Mutations in a nanobody directed at a hemerythrin-like protein

The surface covered by the starting nanobody lay mainly on helices of its target, a hemerythrin-like domain-containing protein from Oxalobacteraceae, and extended onto the target's N-terminal loop. It combined small and aromatic hydrophobic side chains with several charged ones. The structures and binding effects described here, however plausible, were computed and not measured.

Target sequence: MTTSLTSLWSPDLAVGSVTLDRRNRDVFEQLAAAGSRIERLDAADLTRWLRATYTQFDTLLLEEEAELAEIAYPELAFHRKLHEQARSITRTARLQLARPDSATLVADLARESCAALSFWLMRHVIDVDKLFFPYIDARYRVA

Starting nanobody sequence: QVQLQESGGGLVQAGGSLRLSCAASGNTFHLIFMGWYRQAPGKEREFVAAIVGETFTFYADSVKGRFTISRDNAKNTVYLQMNSLKPEDTAVYYCASSVIEYWGQGTQVTVSS

In silico complex, binder last:
Amino acid sequence: MTTSLTSLWSPDLAVGSVTLDRRNRDVFEQLAAAGSRIERLDAADLTRWLRATYTQFDTLLLEEEAELAEIAYPELAFHRKLHEQARSITRTARLQLARPDSATLVADLARESCAALSFWLMRHVIDVDKLFFPYIDARYRVA
Amino acid sequence: QVQLQESGGGLVQAGGSLRLSCAASGNTFHLIFMGWYRQAPGKEREFVAAIVGETFTFYADSVKGRFTISRDNAKNTVYLQMNSLKPEDTAVYYCASSVIEYWGQGTQVTVSS
Repeated sequence: MTTSLTSLWSPDLAVGSVTLDRRNRDVFEQLAAAGSRIERLDAADLTRWLRATYTQFDTLLLEEEAELAEIAYPELAFHRKLHEQARSITRTARLQLARPDSATLVADLARESCAALSFWLMRHVIDVDKLFFPYIDARYRVA
Repeated sequence: QVQLQESGGGLVQAGGSLRLSCAASGNTFHLIFMGWYRQAPGKEREFVAAIVGETFTFYADSVKGRFTISRDNAKNTVYLQMNSLKPEDTAVYYCASSVIEYWGQGTQVTVSS
């Protein structure tokens, strides 16, 4: 029985970019799958799943930065600084994943890191409405 | 179900310190997330600090460097050490679990100038 995260995505988190909203939703769902992956995968497969999950998350950050650069968002440098906190989470998790072979270490790391990344992403999306949503709204057709 | 009980609030002069506690009881098996939010009069509830598992901590920019979140899993308790308090830290502080699914009743922190 999974004891894992529920996906934190909801339509209320949409920022108005079809592409960003889809990527955010996909990442929340990937992170929420940690519980079932812990239950079903051996340590080697869980490690591979975790590395893929961290890569997907890091890619989300890069794609968001590229989109903000494309619309000439004036606070992009500050926005990248906010993303560094999330990169610190994936960097710390990757370093821990490179340590000794313990199935219980990998399972605990999967649970903790996916919860931390989910929480960060939820807060970031909420706070982003205050920082760049007007630029997205002005630059992108939504309907 | 999980019940959350905050304690440790009170009146303190600017520059002072307080430590808040949040004790969790009930079905605590799945408490990976514990956090603090606060609400000043006339303002929306805002995030203060969170701890996820034993490794990952998060702080609002306004409290970074002054506040420290920690937990004691044997007691199912999370702590918020608040140093260098400012009048703008005055608020009701709420403990939350499971990413805002469970909330405590709040504890008042008042910082006088």

Residues are numbered sequentially along each chain, without an antibody numbering scheme. All mutations were in the binder, and target residues are identified as such. Each trial was built on and compared with the reference, the best design up to that point.

1. Leucine in place of Phe33, with aspartate in place of Thr57, probably left the binder holding the target less tightly, according to the prediction. Phe33, in CDR1, had rested against target Phe119, whereas Thr57, in CDR2, had made no lasting contact. The variant could not be placed reliably on the target. Loss of the aromatic pairing was a plausible cause, although the added charge may also have mattered. The starting design remained the reference.

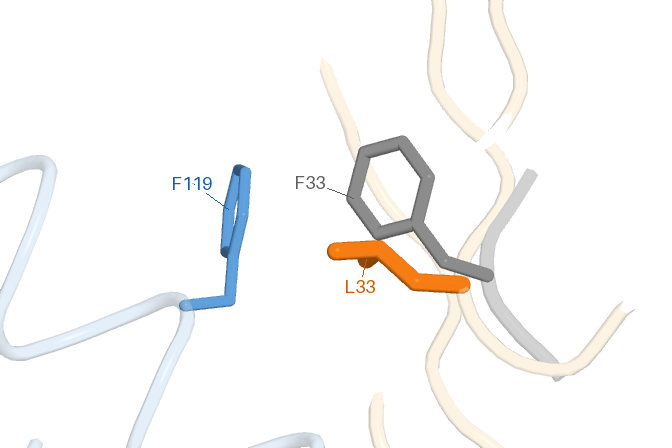
Leucine in place of Phe33, overlaid on the earlier pose near target Phe119, with the old side chain gray, the new one orange and the target blue. These views use one predicted model apiece and draw its polar contacts as dashes; the text goes by what most predictions agree on, which may be fewer bonds.

2. When histidine in place of Thr55 and glycine in place of Ile100 were applied, predicted binding went up. Thr55, in CDR2, had grazed target Thr92, Gln96 and Glu112, while histidine grazed only the last. Position 100, in CDR3, made no steady contact in either form. Elsewhere, binder Phe33 gained packing with target Leu8 and Ala115, and binder Val52 with target Phe119, suggesting an indirect benefit through the way the loops settled. Both mutations were carried forward.

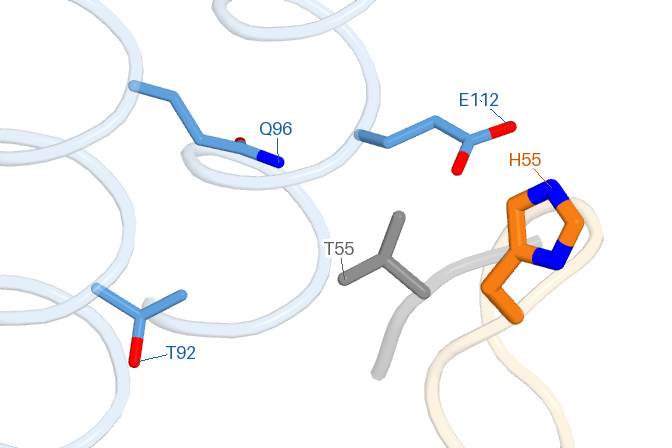
Histidine in place of Thr55, with target Thr92, Gln96 and Glu112.

3. Carrying leucine in place of Phe29, histidine in place of Phe33 and threonine in place of Ser98, the modelled complex appeared about as stable as the reference. His33 gave up target Leu8 but kept the packing with target Ala115 and Phe119, and added a hydrogen bond to that alanine's backbone, which may have offset the loss. Leu29, in CDR1, lost a faint contact with target Thr3, and position 98, in CDR3, stayed unengaged. The mutations were not kept.

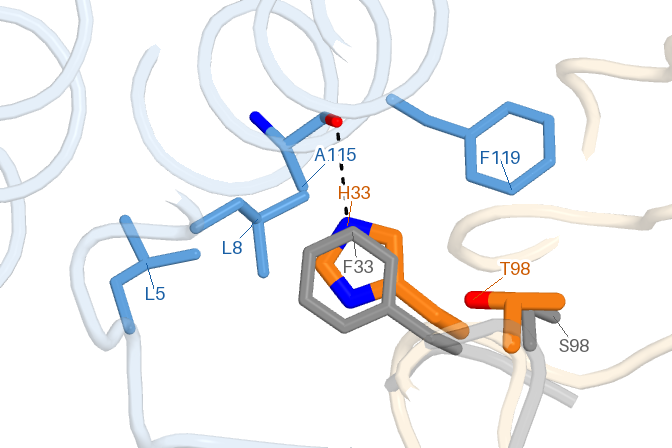
Histidine in place of Phe33 and threonine in place of Ser98, with target Leu5, Leu8, Ala115 and Phe119.

4. Tyrosine in place of Phe33, phenylalanine in place of His55 and glutamine in place of Phe58 were set against the reference, and the predicted advantage went to the reference by a wide margin. No dependable binding arrangement emerged. Phe58, in CDR2, had covered target Ala116, Phe119 and Trp120, a hydrophobic patch that polar glutamine would probably suit poorly. The packing at position 33 may also have suffered, so the cause was unresolved. The variant was dropped.

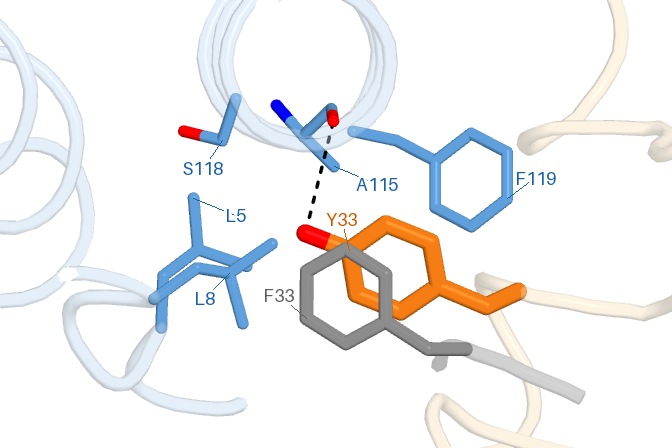
Tyrosine in place of Phe33, with target Leu5, Leu8, Ala115, Ser118 and Phe119.

5. The variant with leucine in place of Ile32, lysine in place of Glu54 and phenylalanine in place of Val99 was predicted to bind better. Glu54, in CDR2, had made a backbone hydrogen bond to target Glu112 but brought two negative charges together. Lysine only brushed that residue and presumably relieved the repulsion. In CDR3, Phe99 kept target Leu8 and exchanged target Met122 for Ala115 and Phe119, adding a ring to the hydrophobic patch. In CDR1, Leu32 kept target Arg111 and Ala115 and exchanged target Leu5 for Glu112. Nearby packing also shifted, with binder Phe33 losing target Leu8 and Ala115. All three mutations were adopted, their separate contributions unknown.

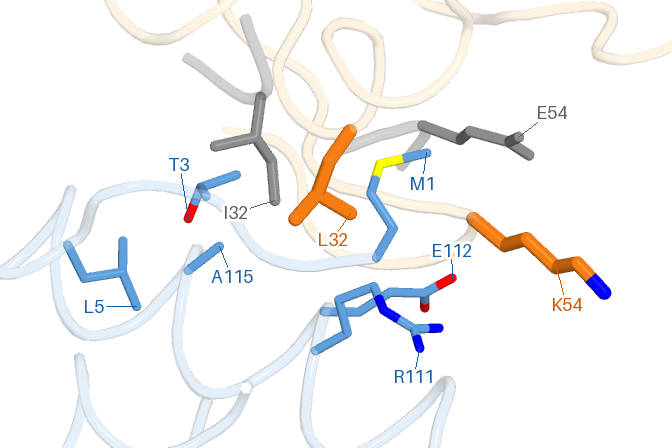
Leucine in place of Ile32 and lysine in place of Glu54, with target Leu5, Arg111, Glu112 and Ala115.

6. Methionine in place of both Thr28 and Gly53 was expected to leave the binder attached far less tightly. Thr28, in CDR1, had lacked a steady contact, while Gly53, in CDR2, had lain just within reach of target Glu112. The variant had no well-defined position on the target. A long side chain at position 53 may have crowded the helix or distorted the loop. The reference was retained.

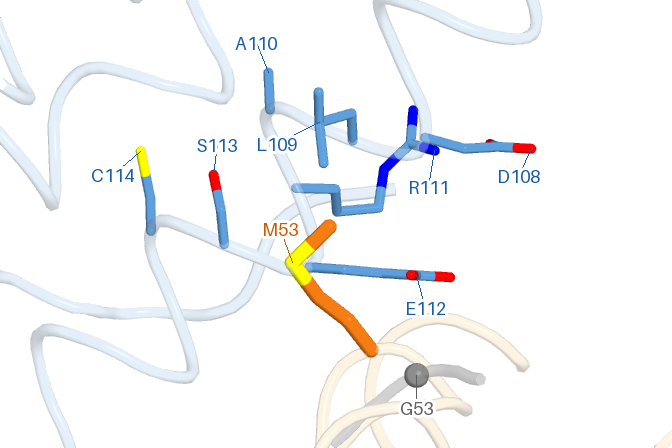
Methionine in place of Gly53, overlaid on the earlier pose, with target Asp108 through Cys114.

7. With methionine in place of Phe33, serine in place of Gly53 and lysine in place of Phe56, computed binding fell sharply. Phe56, in CDR2, had spread across target Ile89, Thr92, Glu112, Ser113 and Ala116, and binder Phe33 had met target Phe119. The new contacts could not be assigned with confidence. Removing two packing rings and a flexible glycine offered several possible explanations, and none of the mutations was kept.

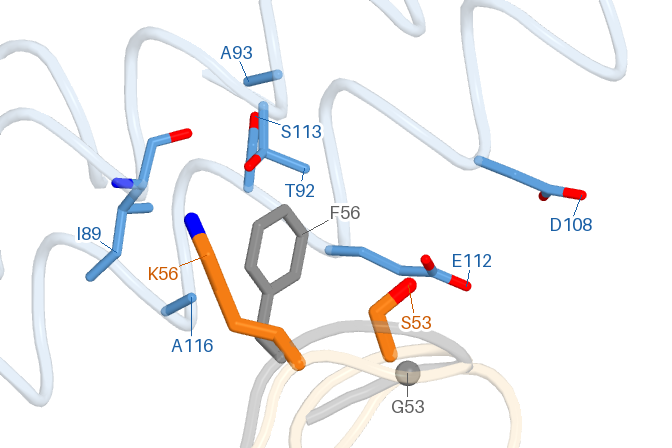
Lysine in place of Phe56 and serine in place of Gly53, overlaid on the earlier pose, with target Ile89, Thr92, Glu112, Ser113 and Ala116.

8. Bearing isoleucine in place of Val52 and aspartate in place of Ser98, the modelled complex appeared more stable than the reference. Position 52, in CDR2, kept target Ala115 and Ala116 and traded target Glu112 for Phe119, so the extra carbon plausibly improved the hydrophobic fit. Asp98, like the serine, made no steady contact, though an indirect contribution remained possible. Binder Leu32 lost its packing with target Ala115. This variant became the reference.

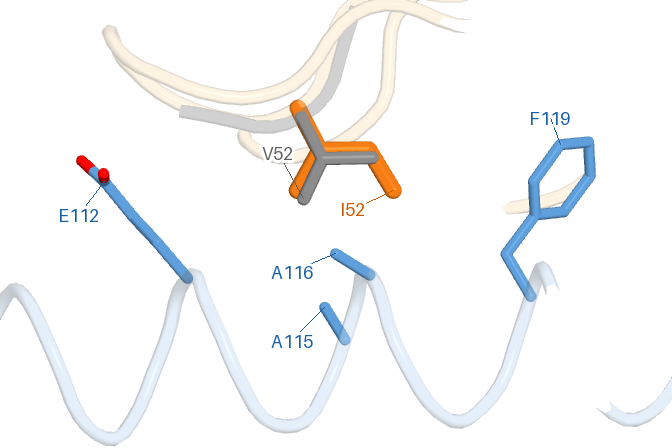
Isoleucine in place of Val52, with target Glu112, Ala115, Ala116 and Phe119.

9. Tyrosine in place of Phe33 with valine in place of Gly53 was compared with the reference, and the prediction strongly favored the reference. The original residues had packed against target Phe119 and skimmed target Glu112, respectively, but the variant found no reliable placement. Branched valine may have been unable to adopt glycine's backbone shape, and the tyrosine hydroxyl may have been hard to accommodate. Both mutations were discarded.

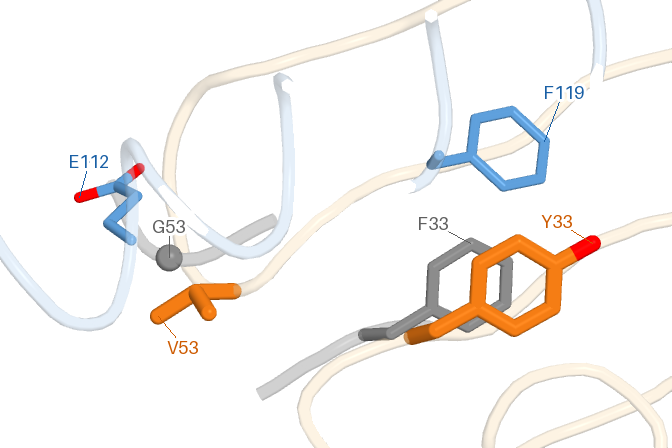
Tyrosine in place of Phe33 and valine in place of Gly53, with target Glu112 and Phe119.

10. The variant with tryptophan in place of Leu32 and histidine in place of Lys54 was predicted to bind much worse. In the reference, target Glu112 received packing from binder Leu32 and hydrogen bonds from binder His55 and the Lys54 backbone. Trp32 packed only against target Arg111, His54 scarcely reached the glutamate, and both hydrogen bonds disappeared. The bulky ring, the lost positive charge or both may have loosened this edge of the interface. The reference stood.

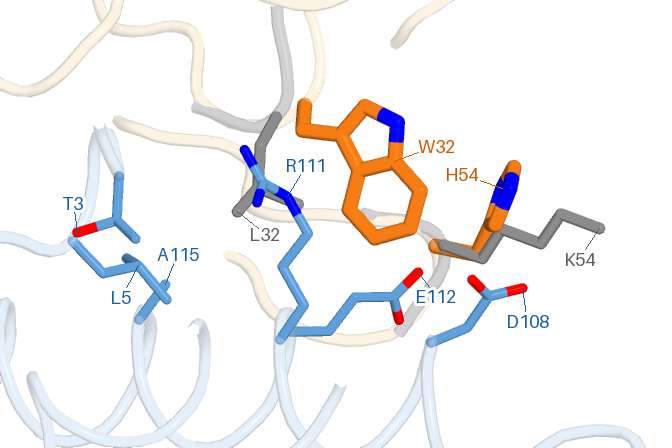
Tryptophan in place of Leu32 and histidine in place of Lys54, with target Asp108, Arg111, Glu112 and Ala115.

11. Asparagine in place of His30, isoleucine in place of Leu31 and histidine in place of Phe56 probably weakened binding, as modelled. His56 kept target Ile89 and Ala116 but lost target Thr92, Glu112 and Ser113, and the hydrogen bonds from binder Lys54 and His55 also went. In CDR1, Asn30 lightly touched target Thr3 and Arg111, position 31 remained unengaged, and Leu32 regained target Ala115. These gains apparently did not compensate, and the variant was set aside.

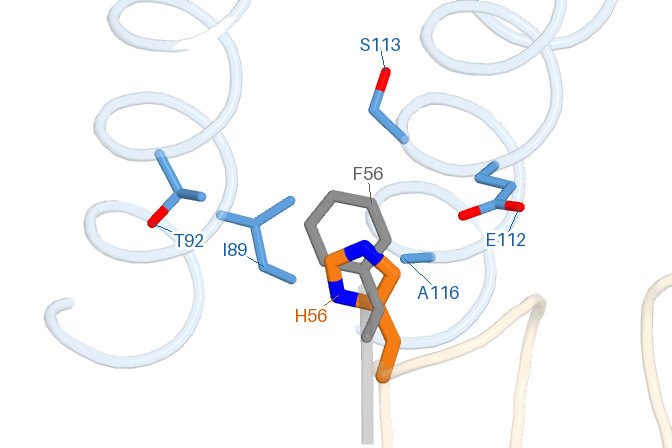
Histidine in place of Phe56, with target Ile89, Thr92, Glu112, Ser113 and Ala116.

12. When glutamine was put in place of both Phe29 and Phe56, and valine in place of Phe58, predicted binding dropped steeply. Phe29 had only grazed target Thr2 and Thr3, but the two CDR2 rings had together covered a patch including target Ile89, Ala116, Phe119 and Trp120. No trustworthy complex was obtained, plausibly because a polar side chain and a short one could not replace that coverage. The reference was unchanged.

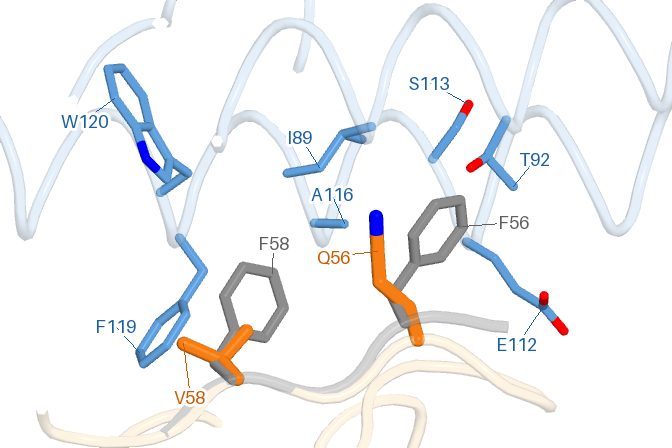
Glutamine in place of Phe56 and valine in place of Phe58, overlaid on the earlier pose, with target Ile89, Ala116, Phe119 and Trp120.

13. Carrying tyrosine in place of Phe33 and valine in place of Ile52, the computed complex appeared far less stable than the reference. Tyr33 still met target Phe119, but Val52 no longer reached it, and binder His55 lost its hydrogen bond to target Glu112. These changes hardly explained so large a decline. Because valine had served in earlier references, a cost from the tyrosine hydroxyl seemed likely but was not isolated. Neither mutation was kept.

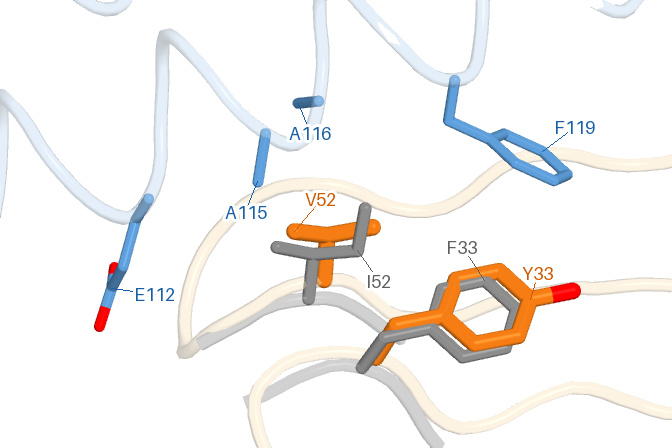
Valine in place of Ile52 and tyrosine in place of Phe33, with target Glu112, Ala115, Ala116 and Phe119.

14. Weighing methionine in place of Phe33 and serine in place of Phe99 against the reference gave the predicted advantage to the reference. Met33 preserved the contact with target Phe119, whereas small, polar Ser99 lost the packing with target Ala115 and Phe119, probably leaving that patch less well covered. Binder Leu32 regained target Ala115, but binder His55 lost its hydrogen bond. The variant was not carried forward.

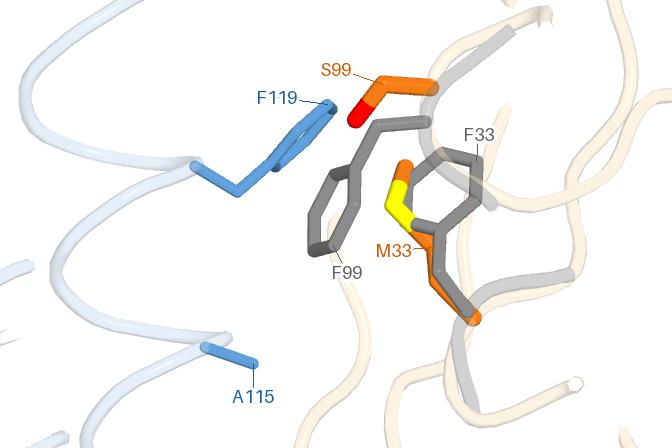
Serine in place of Phe99 and methionine in place of Phe33, with target Ala115 and Phe119.

15. The variant with serine in place of Phe29, isoleucine in place of Leu32 and tyrosine in place of His55 was predicted to bind worse. Ile32 kept leucine's partners, while Ser29 lost the light contacts with target Thr2 and Thr3. Tyr55 exchanged the hydrogen bond to target Glu112 for a hydrogen bond and packing with target Gln96. The contacts pointed to no clear cause, and the reference was retained.

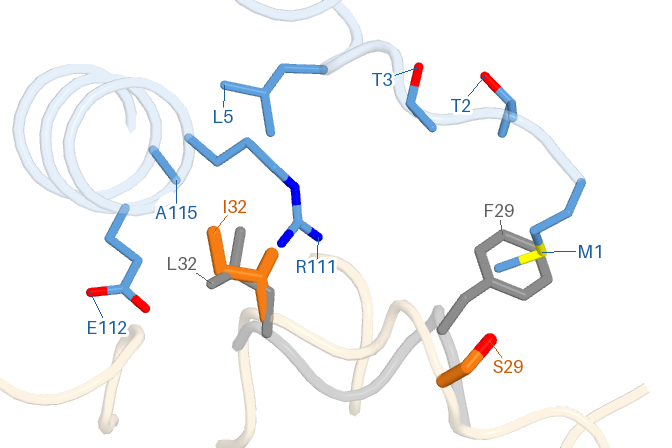
Isoleucine in place of Leu32 and serine in place of Phe29, with target Thr2, Thr3, Arg111 and Glu112.

16. Histidine in place of Phe56, leucine in place of Thr57 and lysine in place of Glu101 probably tightened binding, according to the prediction. As in trial 11, His56 packed only against target Ile89 and Ala116, both hydrogen bonds to target Glu112 were lost, and binder Leu32 regained target Ala115. Binder Phe58 also lost target Ile89. Neither position 57 nor position 101, in CDR3, held a steady contact before or after, so the contacts did not explain the gain. The contrast with trial 11 suggested that the accompanying mutations mattered, perhaps through loop shape or charge. All three were adopted.

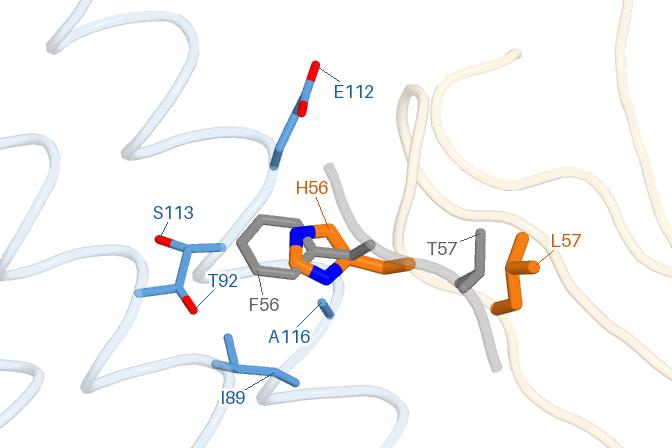
Histidine in place of Phe56 and leucine in place of Thr57, with target Ile89, Thr92, Glu112, Ser113 and Ala116.

17. With serine in place of Asn27, asparagine in place of Phe29 and methionine in place of Ala50, computed binding went down greatly. In the reference, Phe29 lay against target Met1, Thr3 and Ser4, and binder Asn27 brushed target Met1. Neither CDR1 replacement held that loop. Met50, in CDR2, still met target Phe119, but binder Phe33 shifted from it to target Leu5 and Ala115, and binder Phe99 lost target Ala115. Crowding at the center and release of the loop were both plausible causes. The mutations were dropped.

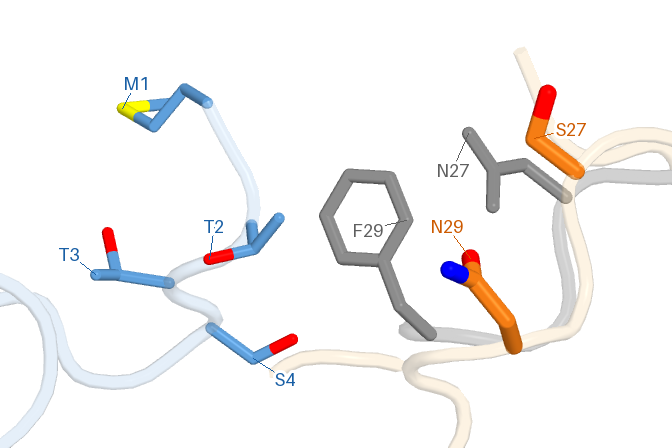
Asparagine in place of Phe29 and serine in place of Asn27, with target Met1, Thr2, Thr3 and Ser4.

The best design overall came from trial 16. It had a confidently modelled interface and was predicted to bind far better than the starting nanobody. It carried Leu32, Ile52, Lys54, His55, His56, Leu57, Asp98, Phe99, Gly100 and Lys101.

Final nanobody sequence: QVQLQESGGGLVQAGGSLRLSCAASGNTFHLLFMGWYRQAPGKEREFVAAIIGKHHLFYADSVKGRFTISRDNAKNTVYLQMNSLKPEDTAVYYCASDFGKYWGQGTQVTVSS

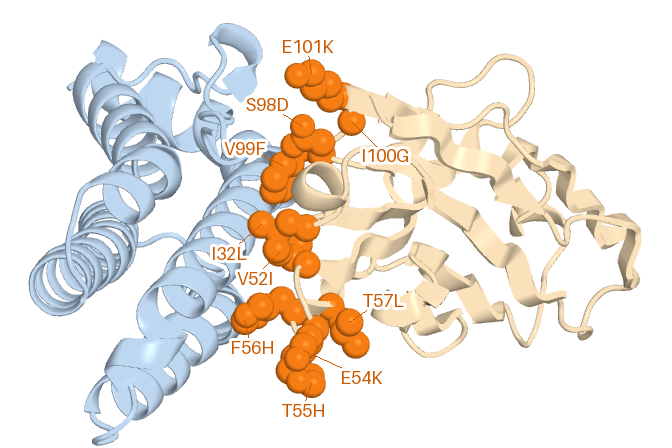
The final complex, with the target pale blue, the binder pale orange and the side chains that differ from the start as orange spheres.

Overall, the predictions favored close hydrophobic coverage of target Ala115, Ala116, Phe119 and Trp120. The binder supplied it with phenylalanines at 33, 58 and 99, a branched aliphatic residue at 52 and a small alanine at 50, while framework Phe47 met target Phe119 and Arg123. Around this center, they favored a medium aliphatic side chain at binder position 32 against target Arg111 and Glu112, a ring at binder position 56 against target Ile89 and Ala116, and binder Phe29 on the target's N-terminal loop. Lysine at binder position 54 appeared preferable to an acid beside target Glu112, although hydrogen bonds to that glutamate were dispensable.

The predictions disfavored every variant that replaced binder Gly53, placed tyrosine at 33, or removed the ring at 33, 56, 58 or 99. Histidine at 33 appeared tolerable, whereas tryptophan at 32 and methionine at 50 accompanied large losses. Because every trial combined mutations, these preferences remained inferences, firmest where the same pattern recurred with different accompanying changes.